Tuning a minibinder against a PTS EIIA type-2 domain

The binder covers a patch of a PTS EIIA type-2 domain-containing protein from Elusimicrobiota bacterium, where a helical face lies beside strand residues and loops. This surface mixes leucines with polar and charged side chains, and the 69-residue minibinder meets it with two helices. Every gain, loss and tie described here is a computational estimate, as is every structure.

Target sequence: MLPFFPDKKDPPPPALGTPENLSAKVPGLVRPKKVRISKILSEDLVIRAPEGVGKNELIELLVNRLCESKGLKDPRLFLAKVLEREQGISTTLDTGLSLPHARTDSIKNIVAALALAPKGIVDPKQSDLTIKLMFLFFSSNRSEMLPLHLQLLRGVSSLFQPSLIEQLSAASNPAAALEIIRKVEAQ

Starting binder: QLSIKFLSQLIDYLEKEYEKAKKAKEEIIKKSKGESPKDRKRIKELEQEMQDYRDLINFFKQERKRAQQ

Each round changes a binder residue in the running best, which is initially the starting design.

I'm considering Ser3Val, in the loop before helix 1, where the serine only grazes target Asp94. Does it bind better or worse than the starting design?

Prediction: Worse; binding drops sharply, and Ser3 stays. The variant cannot be placed reliably on the target, so there are no contacts to explain the loss. A branched, nonpolar side chain may be a poor neighbor for the aspartate.

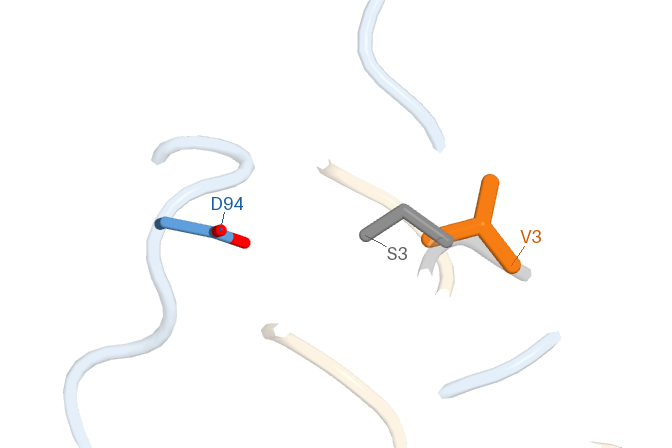
Ser3Val laid onto the earlier pose near target Asp94, with the old side chain gray, the new one orange and the target blue. Here and below, any dashes link polar atoms that lie close in one sampled model; some don't hold up in repeat predictions, and the text doesn't count them.

Binder Lys5, in helix 1, rests against target Asp94. Is Lys5Arg an upgrade?

Prediction: Yes, a large one, and it joins the running best. Arg5 still touches Asp94, and adds packing with target Leu129 and a salt bridge to target Asp128. The binder shifts, its Gln9 gaining a hydrogen bond to target Gln126 and its Leu10 leaving target Ser157. Arginine's longer reach and broad charged tip probably help it engage this second loop.

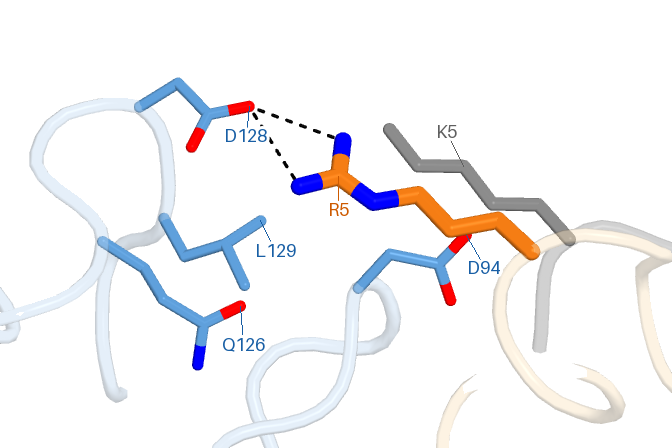
Lys5Arg with target Asp94, Gln126, Asp128 and Leu129.

Binder Leu56, in helix 2, lies against target Leu150. Would Leu56Tyr help or hurt the interaction?

Prediction: Hurt, so Leu56 stays. Tyrosine keeps the Leu150 contact and hydrogen-bonds to target Gln151, but the binder moves. Despite some gains elsewhere, its Gln9 loses contacts with target Thr92 and Leu93, and its Tyr13 stops packing against target His101. Making room for the ring seems to unsettle helix 1.

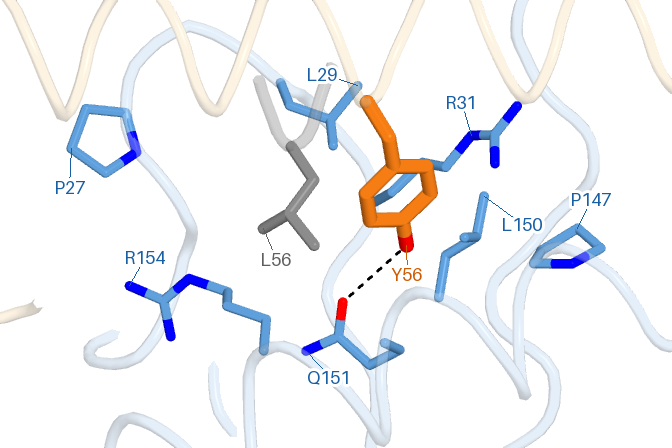
Leu56Tyr with target Leu150, Gln151 and Arg154.

Phe6Thr replaces a helix 1 ring that touches target Leu93, Thr95 and Ser157. Does this bind better or worse than the running best?

Prediction: Better; binding improves greatly, and Thr6 is carried forward with Arg5. Threonine keeps the Leu93 contact and hydrogen-bonds to target Asp94. As the pose adjusts, binder Arg5 trades target Asp94 for a hydrogen bond to Gln126, while binder Gln9 trades target Leu93 and Gln126 for the Ser90 backbone. A small polar side chain likely fits this loop better than a ring.

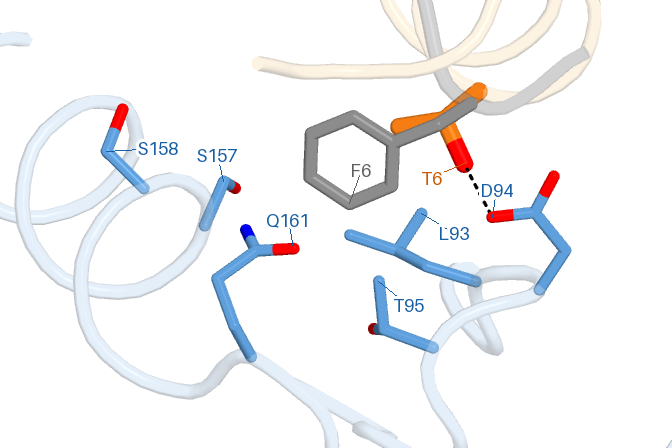
Phe6Thr with target Leu93, Asp94, Thr95 and Ser157.

Gln69, at the binder's tail, has no lasting contact with the target. Is Gln69Tyr an upgrade?

Prediction: No, more of a sidegrade. Tyrosine finds no steady partner either, and Gln69 remains.

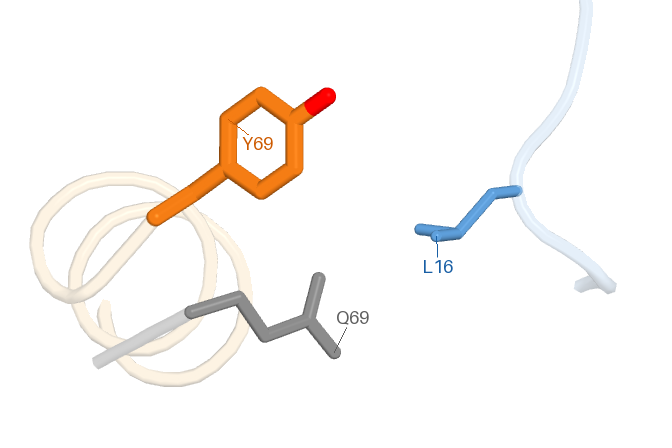
Gln69Tyr with target Leu16.

Binder Phe59, in helix 2, leans on target Arg154. Would Phe59Ser help or hurt?

Prediction: Neither, really. Serine hydrogen-bonds to the same arginine, which may make up for the lost ring packing. The running best keeps Phe59.

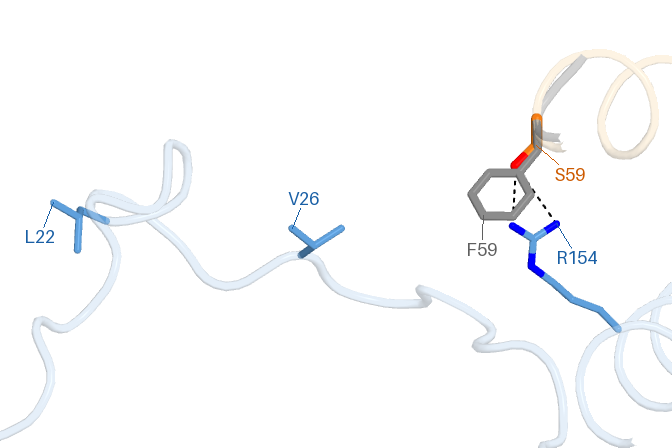
Phe59Ser with target Leu22, Val26 and Arg154.

I'm weighing Asp55Val, at a helix 2 position with no stable target contact. Is binding better or worse?

Prediction: Neither, it's about the same, so Asp55 stays. Valine meets target Leu29 and binder Asp52 meets target Pro147, but binder Arg42 loses its hydrogen bond to target Ser143. These effects may cancel.

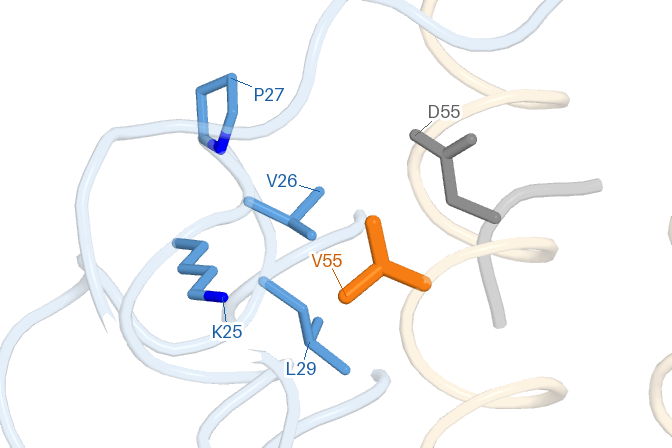
Asp55Val with target Val26, Pro27 and Leu29.

Binder Leu10, in helix 1, sits against target Leu93. Is Leu10Gln an upgrade?

Prediction: No, a sideways step that is not kept. Glutamine hydrogen-bonds to target Ser157 instead, while binder Glu49 loses its salt bridge to target Arg103. The new bond perhaps offsets the losses.

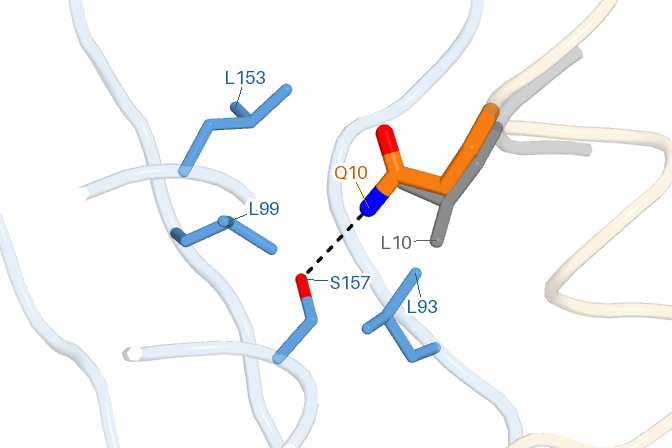
Leu10Gln with target Leu93, Leu153 and Ser157.

Would Asp55Leu, replacing the same unengaged aspartate in helix 2, help or hurt?

Prediction: Neither. Leucine makes no lasting target contact, so its hydrophobic surface apparently goes unused. Asp55 is retained.

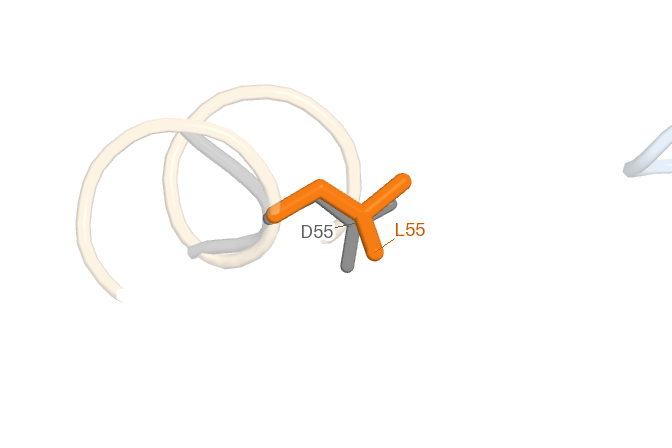
Asp55Leu, with the old binder laid onto the new pose.

Binder Leu14, in helix 1, just brushes target Leu150. Does Leu14Lys bind better or worse than the running best?

Prediction: Much worse, and Leu14 stays. Lysine hydrogen-bonds to target His101 and lies against target Leu150 and Leu153. The pose shifts, and although other contacts form, binder Tyr13, Arg5 and Gln9 lose hydrogen bonds to target His101, Gln126 and Ser90, respectively. Placing a charge among leucines is probably costly, and lysine may also compete with Tyr13 for the histidine.

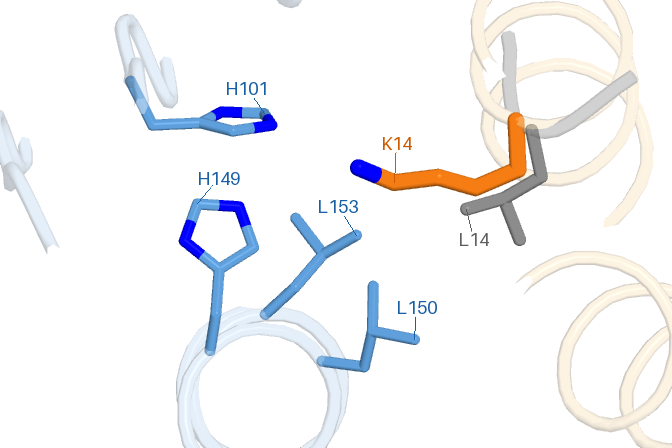
Leu14Lys with target His101, Leu150 and Leu153.

Binder Thr6 touches target Leu93 and hydrogen-bonds to Asp94 from helix 1. Is Thr6Tyr an upgrade?

Prediction: No, a steep downgrade, so Thr6 remains. Tyrosine keeps Leu93 but bonds to target Ser157 instead. Binder Gln9 exchanges its bonds to the target's Ser90 and Thr92 backbone for one to Gln126, and binder Glu49 loses its bridge to target Arg103. With phenylalanine also trailing threonine, ring bulk looks like the problem.

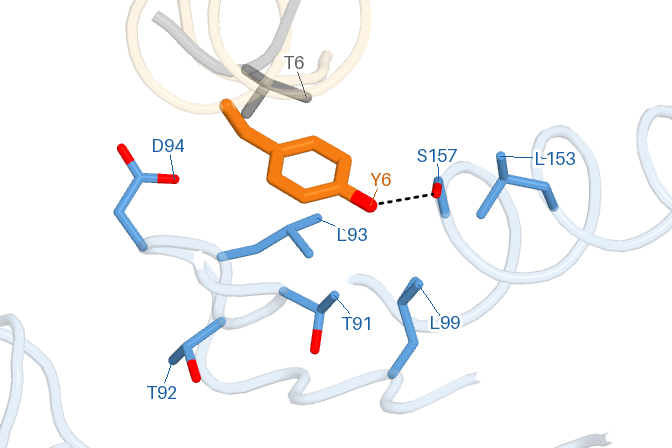
Thr6Tyr with target Thr92, Leu93, Asp94 and Ser157.

Binder Arg66, late in helix 2, has no regular partner on the target. Would Arg66Lys help or hurt?

Prediction: Neither, really. Lysine preserves the charge and is equally unengaged. The change is dropped.

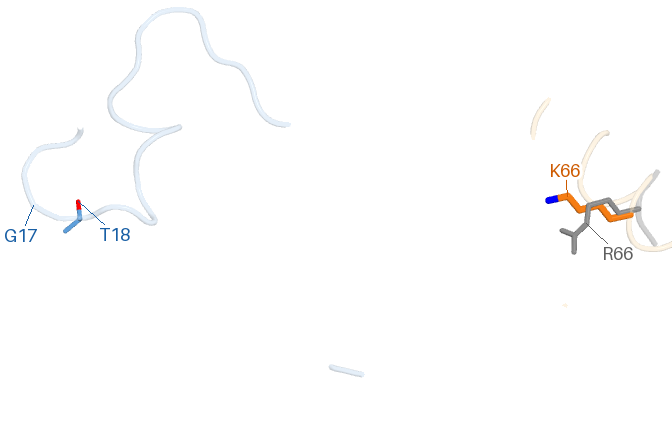
Arg66Lys with target Gly17 and Thr18.

I'm thinking of ordering Leu10Thr, which replaces the helix 1 leucine touching target Leu93. Does it bind better or worse?

Prediction: Worse by a wide margin, and Leu10 stays. Threonine holds no steady target contact, and the binder shifts. Its Gln9 leaves the target's Ser90 and Thr92 backbone for Gln126, and its Tyr13 comes off target Leu153. Since the longer glutamine is tolerated, short reach or branching near the backbone is a likelier cause than polarity.

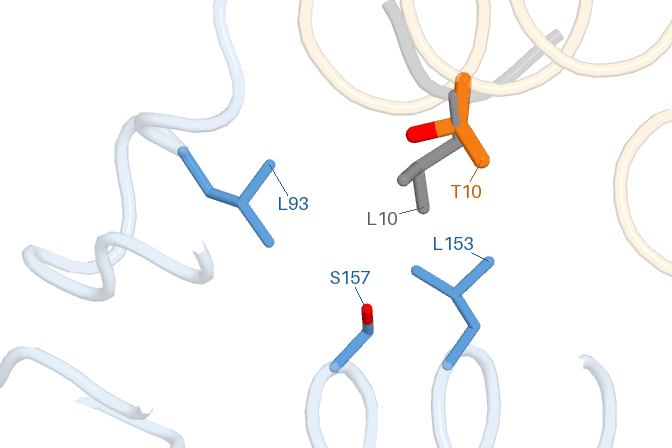
Leu10Thr with target Leu93, Leu153 and Ser157.

Binder Gln62, in helix 2, makes no sustained target contact. Is Gln62His an upgrade?

Prediction: No, a sidegrade. Histidine does not engage the target either, so Gln62 is kept.

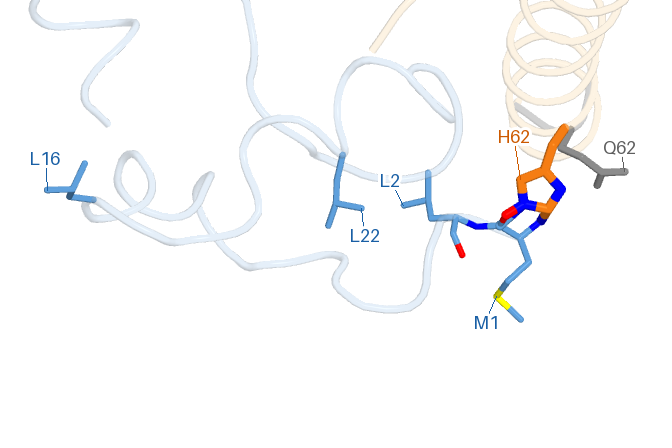
Gln62His with target Met1, Leu2, Leu16 and Leu22.

Would Arg66Ile, removing a helix 2 charge that has no steady target partner, help or hurt?

Prediction: Neither. Isoleucine also goes unpaired, suggesting that the charge matters little here. Arg66 stays.

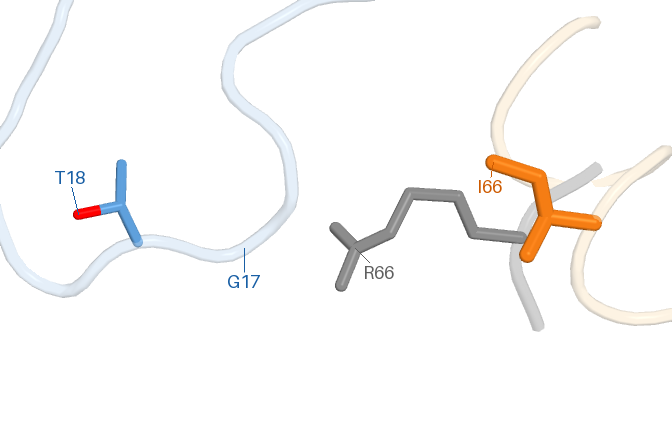
Arg66Ile with target Gly17 and Thr18.

Does Arg66His, putting a ring in place of that unengaged arginine, bind better or worse?

Prediction: About the same, leaving the running best as it is. Histidine forms no lasting contact, consistent with a position outside the interface.

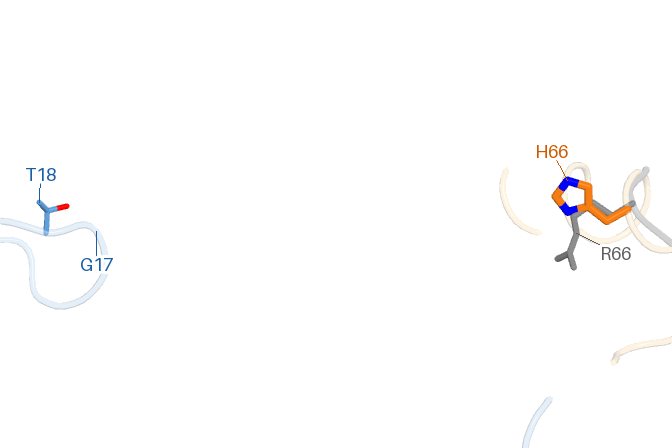
Arg66His with target Gly17 and Thr18.

Binder Glu45, in helix 2, rests on target Ser143. Is Glu45Asp an upgrade?

Prediction: No, an even trade, and Glu45 remains. The shorter acid still reaches Ser143. Binder Arg42 loses its hydrogen bond to that serine, as it does with Asp55Val, so this bond may contribute little.

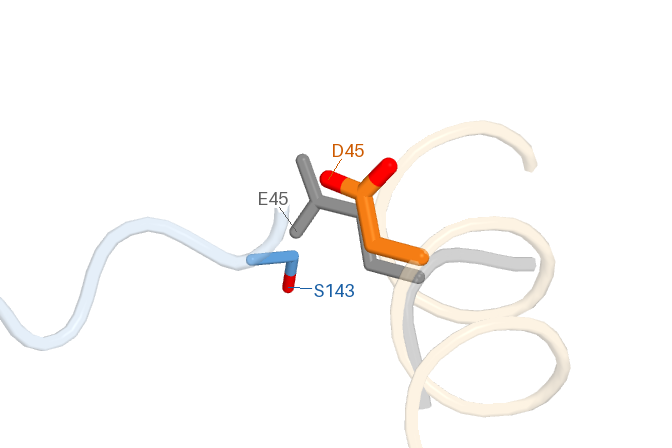
Glu45Asp with target Ser143.

The best design overall is Lys5Arg + Phe6Thr, which has a confidently modelled interface and is predicted to bind far better than the start.

Final binder: QLSIRTLSQLIDYLEKEYEKAKKAKEEIIKKSKGESPKDRKRIKELEQEMQDYRDLINFFKQERKRAQQ

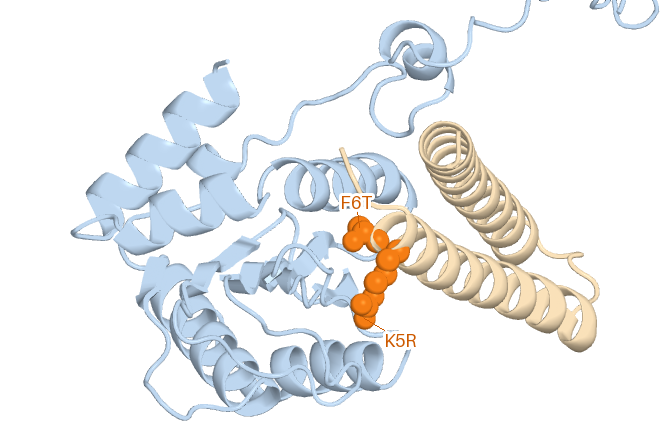
The final complex, with the target pale blue, the binder pale orange and the Lys5Arg + Phe6Thr side chains as orange spheres.

What does this target want from a binder? Along helix 1, the predictions favor arginine at position 5, reaching target Gln126, Asp128 and Leu129, and a small hydrogen-bonding threonine at 6, beside target Leu93 and Asp94. Position 10 appears to need the reach of leucine or glutamine. Binder Gln9 bonds to the target's Ser90 and Thr92 backbone, and binder Tyr13 bonds to target His101 while packing among Arg85, Ile89 and Leu153. Neither is changed directly, but their contacts suffer in several losing variants.

Along helix 2, the modelled interface pairs the binder's acidic Glu49 with target Arg103, and lays binder Tyr53, Leu56, Phe59 and Phe60 across target Leu146, Leu150 and Arg154. Leucine is favored over tyrosine at 56, while 59 also accepts serine. The changes tried at binder positions 45, 55, 62, 66 and 69 make little predicted difference. The predictions weigh most heavily against valine at 3, aromatic bulk at 6, threonine at 10 and lysine at 14.